Mutations in a minibinder directed at a SipL SPOCS domain-containing protein

The binder covers a largely hydrophobic surface of the SipL SPOCS domain-containing protein, where a pair of strands and their connecting turn lie beside short helices and loops. The starting minibinder has 68 residues, forming three helices and a C-terminal tail. All structures and binding effects described here come from computational prediction, and none is measured. Each variant is built on, and compared with, the best design so far, termed the incumbent.

Target sequence: MSNPIMLSNTIRMSDNKIKAKDLVLTGKVFFESEDFVLRGVKINFRYDGGKKTDIIDSISYSCVDPLTFNSVTFKVNTTKPVIEQDTIDKATEAIHLNIPIDEAIIKIYKLEFGMVFLSITVPFVKLSEN

Starting binder sequence: SDAEIRRLLDEWMRLFRRYLRGQATRDSFERMTRAVGRLIELAPTDPNALAALIRVIKAQMAAGVPTN

Here is the predicted structure of the unmutated complex.
């Protein structure tokens, strides 16, 4: 069985200290689904000096895993969402996203307050044709 | 140190067993996560520490705690 946790490609080993945020977790460890129920979309803007810019940094997709009913957010480093929030709000049927879990990069960006905070990034998402 | 790693693994296992029995409180869950965090700081390539990390993350996700 392959190791479910890898070191980041950019980790410096000079101080010989690996921190939780230097670990890269694989999506298959945590998800059996590749089709998720879409609940929302958010455009993330770049902030410079604490001020919001017009530069789009990434798109976040708020989803529900249909096998476990857990909420999960996937981030894509693109500038254009595959669907607008208004379309989601008007939908009369569930909207599904296909998520390439095998390519998901999961990082711990904070381990505080007795909680683990994750960032889950995928290279793309697709609207499911069901 | 090796002794501290063993103590943390023992603590982690006791708290995780409470969680599996459905007896975790908010406090015991937080202590479990802190023990794993400390394990990763001390022994980030130790297979037992990494397995504990995966299990804690899965437990947190099952509790519906937002990941991001």
């Amino acid at each position: 069985m392959s190791n479910p946790i890898m070191l980041s490609n950019t980790i410096r080993m000079s101080d010989n200290k690996i921190k939780a945020k230097d670990l890269v977790l694989t999506g298959k460890v945590f998800f059996e689904s590749e089709d998720f129920v879409l609940r929302g979309v958010k455009i993330n803007f770049r902030y410079d000096g604490g001020k919001k810019t017009d530069i789009i940094d990434s798109i976040s997709y708020s989803c529900v895993d249909p096998l476990t009913f857990n909420s999960v957010t996937f981030k894509v480093n693109t500038t254009k969402p595959v669907i607008e929030q208004d379309t989601i709000d008007k939908a009369t049927e569930a909207i599904h996203l296909n998520i390439p879990i095998d390519e998901a990069i999961i990082k711990i960006y904070k381990l505080e307050f007795g909680m683990v905070f994750l960032s889950i990034t995928v290279p793309f998402v697709k609207l499911s044709e069901n | 140190s090796d002794a501290e790693i063993r103590r943390l693994l023992d603590e982690w296992m006791r708290l995780f067993r409470r969680y599996l029995r459905g007896q975790a409180t908010r406090d015991s869950f937080e202590r479990m996560t802190r023990a794993v965090g400390r394990l990763i700081e001390l022994a980030p390539t130790d297979p037992n520490a990494l397995a504990a990390l995966i299990r804690v993350i899965k437990a947190q996700m099952a509790a519906g705690v937002p990941t991001n």

T33D improves the modelled interface by a large margin. In helix 2 of the binder, Thr33 packs against target Gly114 and Met115 and hydrogen bonds to the Gly114 backbone. Asp33 keeps that bond and adds a salt bridge to target Lys110. The binder also shifts, so that its Trp12 bonds to the Gly114 backbone and its Phe16 and Tyr19 rest on Met115, while helix 2 gives up some packing. The gain may reflect both the charge pairing and the recruitment of helix 1. This variant becomes the incumbent.

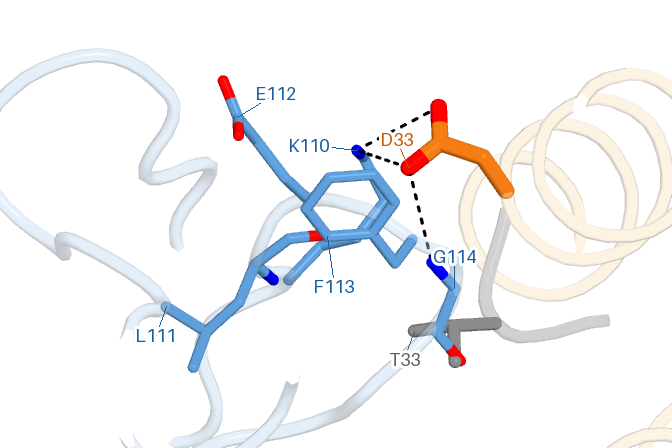
T33D near target Lys110 and Gly114, with the old binder laid onto the new pose, the old side chain gray, the new one orange and target residues blue. The close-ups each come from a single predicted structure, whose polar contacts are dashed; the text goes by what most predictions agree on, which may be fewer bonds.

With V36A+G37Q+P44Q, computed binding goes up. All three positions lie in helix 2. Val36 packs on target Lys110 and Gly114, whereas after another shift in pose Ala36 meets target Leu111. Gln37 and Gln44, replacing residues that only graze the target, reach its Leu111 and Ile18, respectively. Binder Ile40 moves onto target Ile108 and Leu111, and the Asp33 salt bridge disappears. Better hydrophobic coverage plausibly outweighs that loss, although no single mutation can be credited. All three are carried forward.

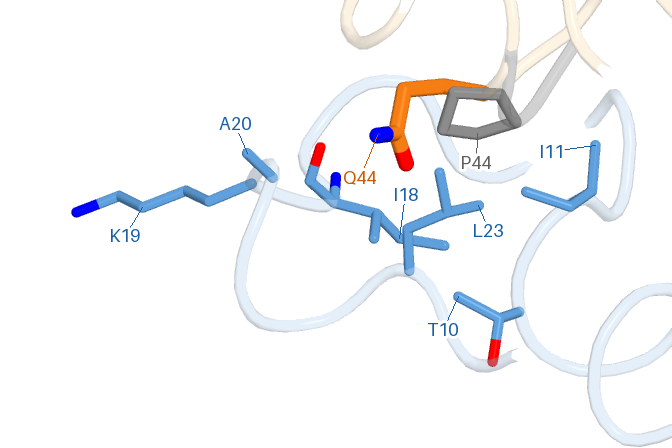
P44Q near target Ile18, Ala20 and Leu23, with the old binder laid onto the new pose.

The modelled interface deteriorates with M32L+T45E+I54M. In helix 2, branched Leu32 only brushes the target turn where Met32 packs on Gly114, and Glu45 loses the faint contact of Thr45 with target Ile11. In helix 3, Met54 covers target Val29 and Phe30 as Ile54 does. Binder Val65 also leaves target Met115, so looser packing around the turn may contribute. The incumbent stands.

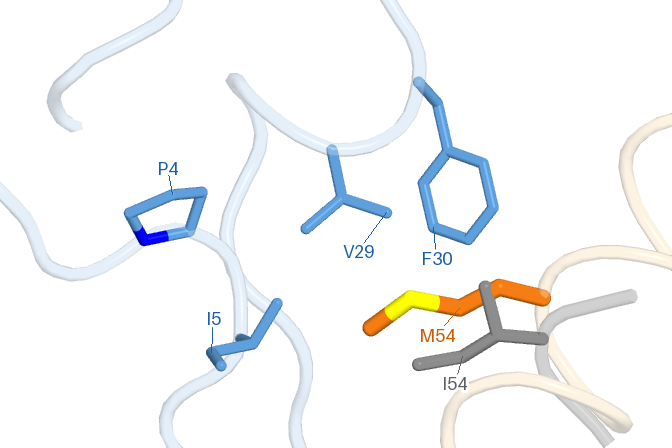
I54M beside target Val29 and Phe30.

A43E+Q60I+M61L sends computed binding sharply down. Gln60, in helix 3, packs on target Met115 and Val116 and hydrogen bonds to the Val116 backbone. Ile60 has no polar group for that bond and meets target Leu118 instead. Leu61 retains the packing of Met61 on target Phe30 and Phe31 but loses its backbone bond to Asn70, and Glu43 makes no stable contact where Ala43 skims target Leu23. The pose shifts, and binder Trp12 and Asp33 both release target Gly114. The lost hydrogen bonds are a likely cause, and the variant is discarded.

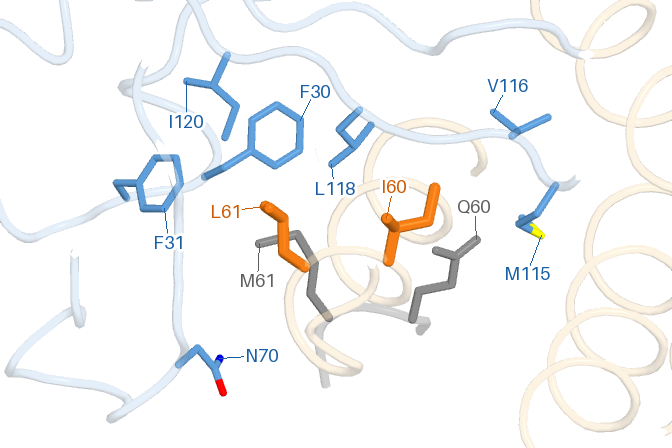
M61L and Q60I among target Phe30, Phe31, Val116 and Leu118.

For F29Y+V56D+I57P, the modelled interface deteriorates severely, and no reliable binding mode emerges. In the incumbent, Phe29 rests on target Phe113, Val56 lies at the edge of target Val116, and Ile57 sits among target Phe30, Val116 and Leu118. Proline could disrupt helix 3 at this central point, and aspartate brings charge beside a nonpolar patch, but neither explanation is tested alone. The incumbent is retained.

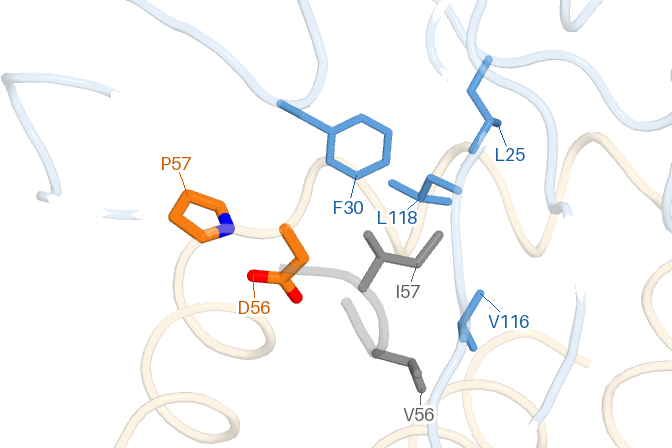
I57P and V56D near target Phe30, Val116 and Leu118, with the variant laid onto the earlier design's pose.

Computed binding goes down steeply with F16E+Y19F+L53A, and the binder cannot be placed with confidence. Phe16 and Tyr19 in helix 1 normally cover target Met115, and Leu53 in helix 3 covers target Ile108. A charged glutamate and a short alanine would both remove hydrophobic surface, probably a greater disturbance than losing the tyrosine hydroxyl. None of these mutations is kept.

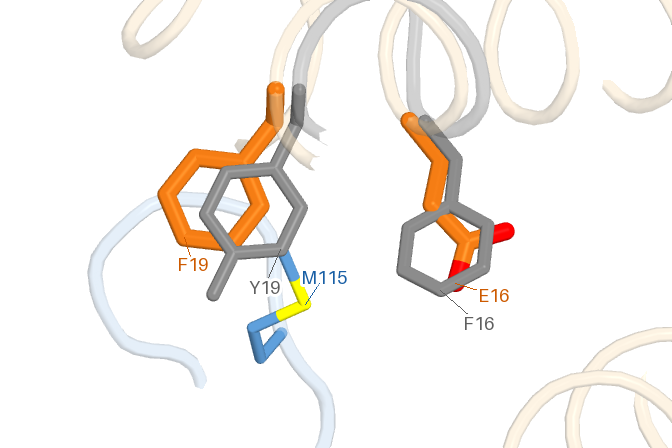
Y19F and F16E beside target Met115, with the variant laid onto the earlier design's pose.

Q60M+N68F makes the modelled interface deteriorate markedly. Met60 preserves the packing of Gln60 but cannot reproduce its bond to the target Val116 backbone. At the tip of the tail, Asn68 packs on target Thr73 and bonds to its backbone, whereas Phe68 merely grazes target Phe117. Binder Asp33, Ala36 and Leu53 lose contacts as well. Greasy side chains appear to be poor substitutes for these amides, and the incumbent remains.

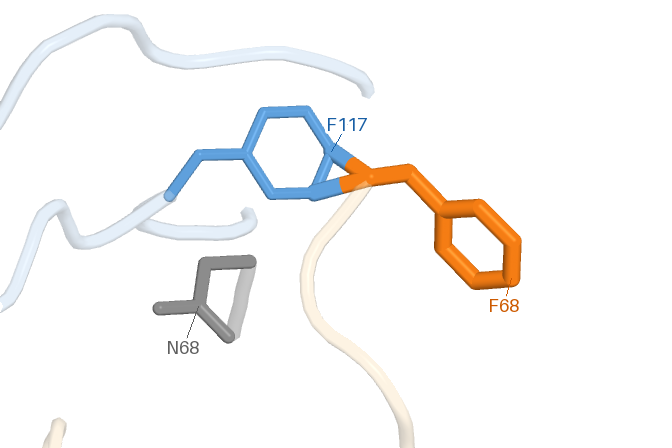
N68F near target Phe117, with the old binder laid onto the new pose.

Y19T+F29V+Q37L leaves computed binding essentially unchanged. The shorter Thr19 largely withdraws from target Met115, while Val29 still meets target Phe113 and Leu37 takes over the contact of Gln37 with target Leu111. Aromatic rings at binder positions 19 and 29 thus seem dispensable in this combination. With no gain, the variant is not adopted.

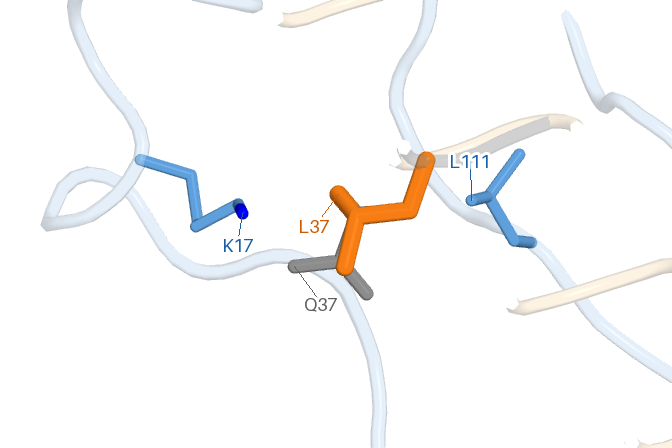
Q37L near target Lys17 and Leu111, with the old binder laid onto the new pose.

The modelled interface holds steady with M61Q. Compared with Met61, Gln61 gives up packing on target Phe31, stays against Phe30 and adds a hydrogen bond to the Phe30 backbone. Its own backbone still bonds to target Asn70, and binder Leu50 gains contact with target Leu23. The polar and nonpolar changes may roughly cancel. The incumbent keeps Met61.

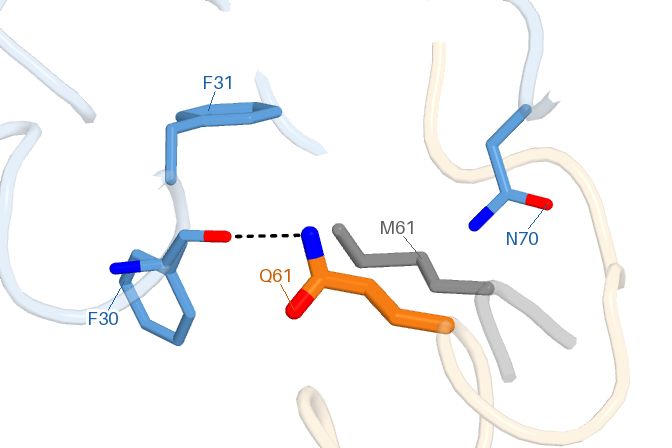
M61Q beside target Phe30, Phe31 and Asn70.

Q37M has little effect on computed binding. Like Gln37, Met37 packs on target Leu111, and the flexible nonpolar chain also reaches target Met13 and Ile18. Binder Gln44 meanwhile moves from target Ile18 to Lys21. The extra packing brings no evident benefit, and Gln37 stays.

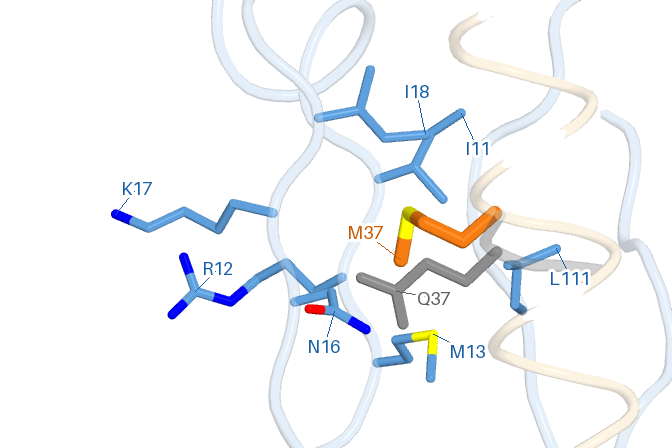
Q37M near target Met13, Ile18 and Leu111.

With Q60V+V65F, the modelled interface deteriorates greatly. Val60 reaches target Met115 but loses both the packing and the hydrogen bond of Gln60 at Val116. In the tail, Phe65 adds target Phe117 to the Met115 contact made by Val65. The tail changes register, with binder Thr67 bonding to target Thr73 and binder Asn68 pairing with target Leu118. Either the missing amide or the displaced tail could be responsible, and the variant is dropped.

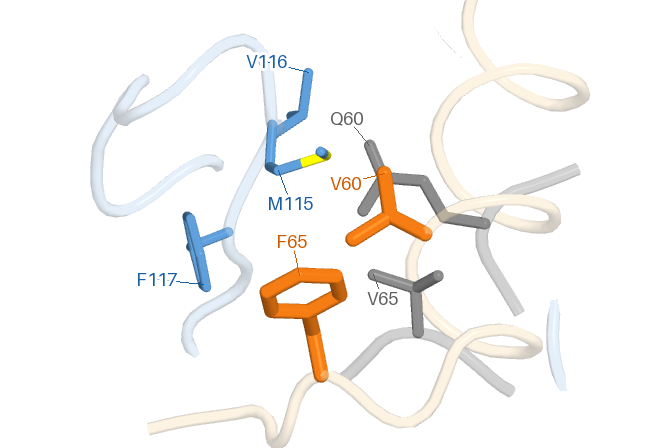
Q60V and V65F beside target Met115, Val116 and Phe117.

Computed binding stays level with I40Y. Like Ile40, the larger Tyr40 covers target Ile108 and Leu111, but it exchanges Ala20 for Leu23. Binder Asp33 gains a bond to the target Phe113 backbone, while binder Met32 and Ala36 lose their packing. The site appears to accommodate a ring without favoring it, so Ile40 is retained.

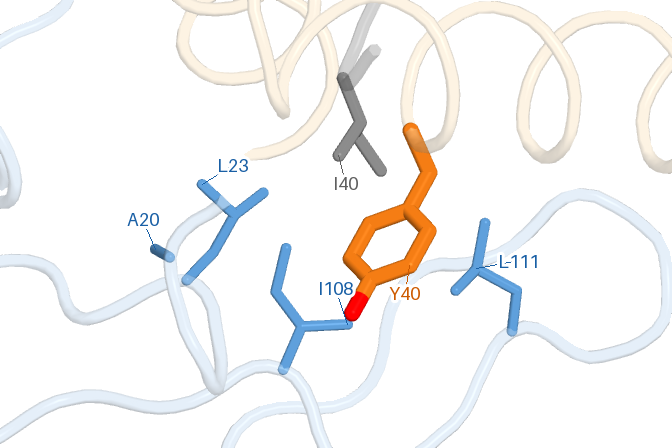
I40Y among target Ala20, Leu23, Ile108 and Leu111.

M32Q+A43Y leaves the modelled interface about as it was. Gln32, similar in length to methionine, keeps the packing on target Gly114 and adds a bond to its backbone. Tyr43 remains peripheral, brushing target Asp22 where Ala43 brushes Leu23. The added hydrogen bond yields no net gain in this pairing, and the incumbent is unchanged.

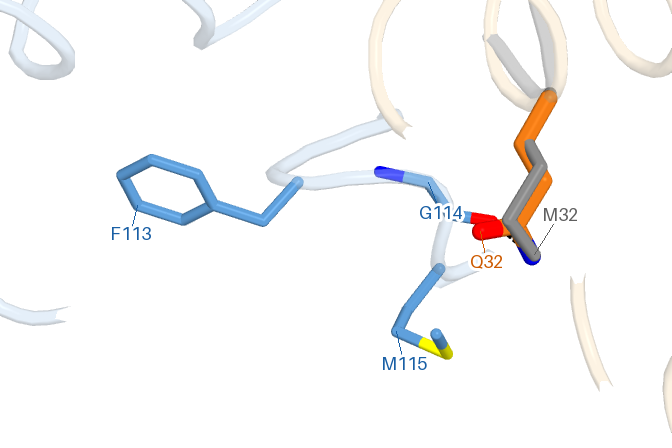
M32Q near target Phe113, Gly114 and Met115, with the old binder laid onto the new pose.

M32N+N68I drives computed binding far down. Asn32 still packs on target Gly114, as Met32 does. Ile68 packs on target Val72 and Leu118 but forfeits the bond of Asn68 to the Thr73 backbone. Binder Ile40, Leu53 and Gln60 also lose packing, despite new contacts for Trp12 and Asp33. The result is consistent with a need for a polar anchor in the tail, although position 32 may contribute. The variant is set aside.

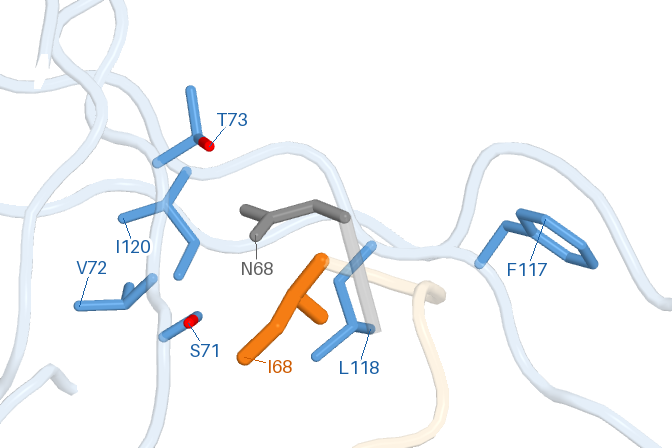
N68I near target Val72, Thr73 and Leu118.

The modelled interface deteriorates substantially with W12Q+K58M+N68S. Each mutation removes a hydrogen bond to the target backbone: that of Trp12 to Gly114, of Lys58 to Val29 and of Asn68 to Thr73. Gln12 and Ser68 make only glancing contact, and Met58 packs on target Phe30 alone. Serine is polar but perhaps too short to replace asparagine. The individual costs cannot be separated, and the incumbent stands.

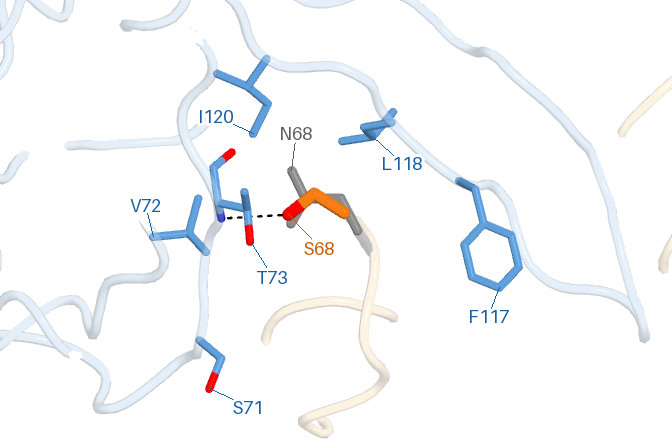
N68S near target Val72, Thr73 and Leu118.

R26P+T67V makes computed binding go up. Position 26, in helix 2, has no persistent target contact as either arginine or proline. In the tail, Val67 keeps the packing and backbone pairing of Thr67 with target Leu118, and binder Asn68 gains a bond to the Leu118 backbone. Replacing a hydroxyl with a methyl may suit the neighboring leucine, and proline may stabilize the start of helix 2, but neither effect is isolated. This variant becomes the incumbent.

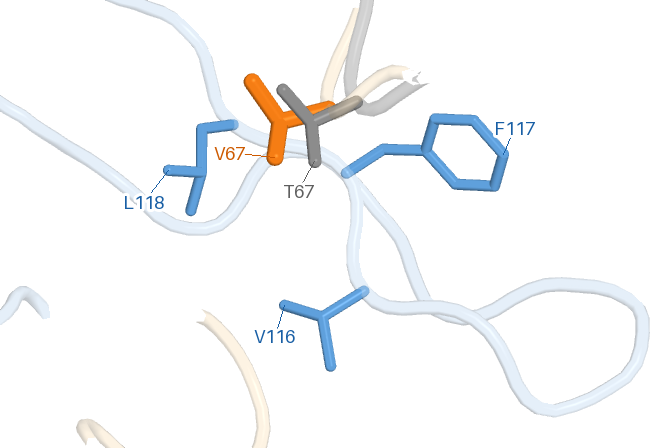
T67V beside target Val116, Phe117 and Leu118.

With F16L+F29I+L53S, the modelled interface deteriorates drastically, leaving no trustworthy pose. The original side chains pack on target Met115, Phe113 and Ile108, respectively. Since valine is tolerated at binder position 29, the smaller residue at 16 and the small polar residue at 53 are the likelier causes, possibly through the binder's own core as well as the interface. The mutations are not carried forward.

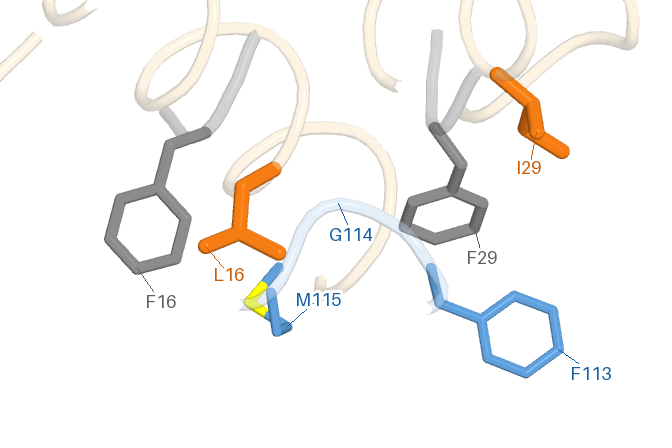
F16L and F29I near target Phe113, Gly114 and Met115, with the variant laid onto the earlier design's pose.

Computed binding goes down heavily with M32S+L50F. Ser32 scarcely reaches target Gly114, on which Met32 packs. In helix 3, Phe50 keeps the contact of Leu50 with target Leu23 and adds Leu25. Lost coverage of the turn or crowding by the ring may matter, but the contacts do not explain so large a drop. The incumbent is retained.

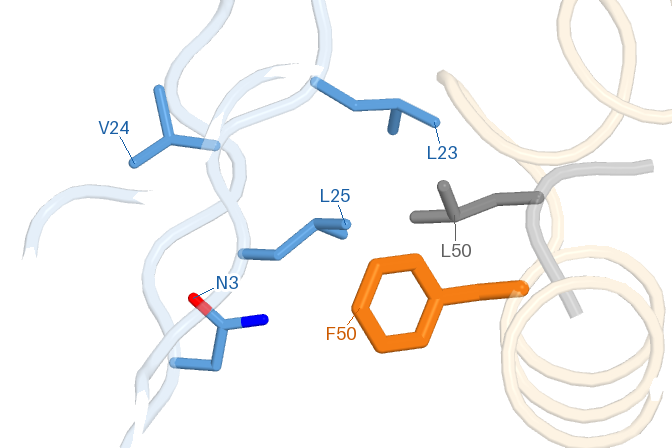
L50F near target Leu23 and Leu25.

The best design overall is R26P+T33D+V36A+G37Q+P44Q+T67V. Its interface is confidently predicted, and its computed binding is far above that of the starting binder.

Final binder sequence: SDAEIRRLLDEWMRLFRRYLRGQATPDSFERMDRAAQRLIELAQTDPNALAALIRVIKAQMAAGVPVN

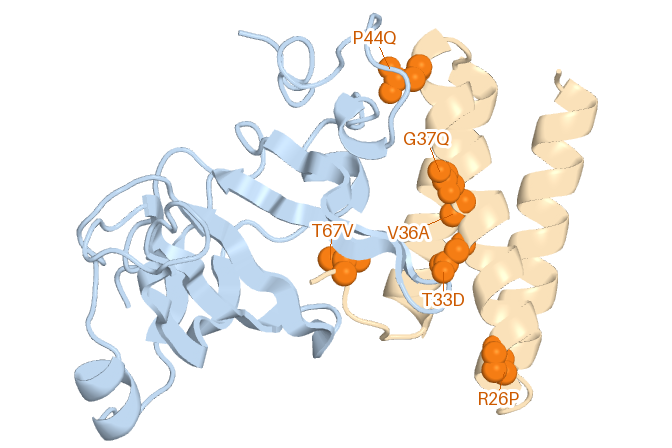
The whole final complex, with the target pale blue, the binder pale orange and the side chains that differ from the start as orange spheres.

The predictions favor a binder that covers this target's hydrophobic surface while hydrogen bonding to its exposed backbone. The nonpolar coverage comes chiefly from binder Phe16 on target Met115, Ile40 and Leu53 around target Ile108, Ile54 and Ile57 around target Phe30, and Val67 on target Leu118. The polar anchors are binder Trp12 and Asp33 at target Gly114, Lys58 at Val29, Gln60 at Val116, and Asn68 at Thr73 and Leu118. Only Asp33 is shown to help as a single mutation, and its initial salt bridge does not persist.

The predictions tolerate some variation at binder positions 19, 29, 37, 40, 43 and 61, and at 32 they lean toward a long, unbranched methionine or glutamine. They disfavor replacing the amides at 60 and 68, shrinking the hydrophobic residues at 16 and 53, and placing proline or charge in the middle of helix 3, although each of these inferences rests on combined mutations.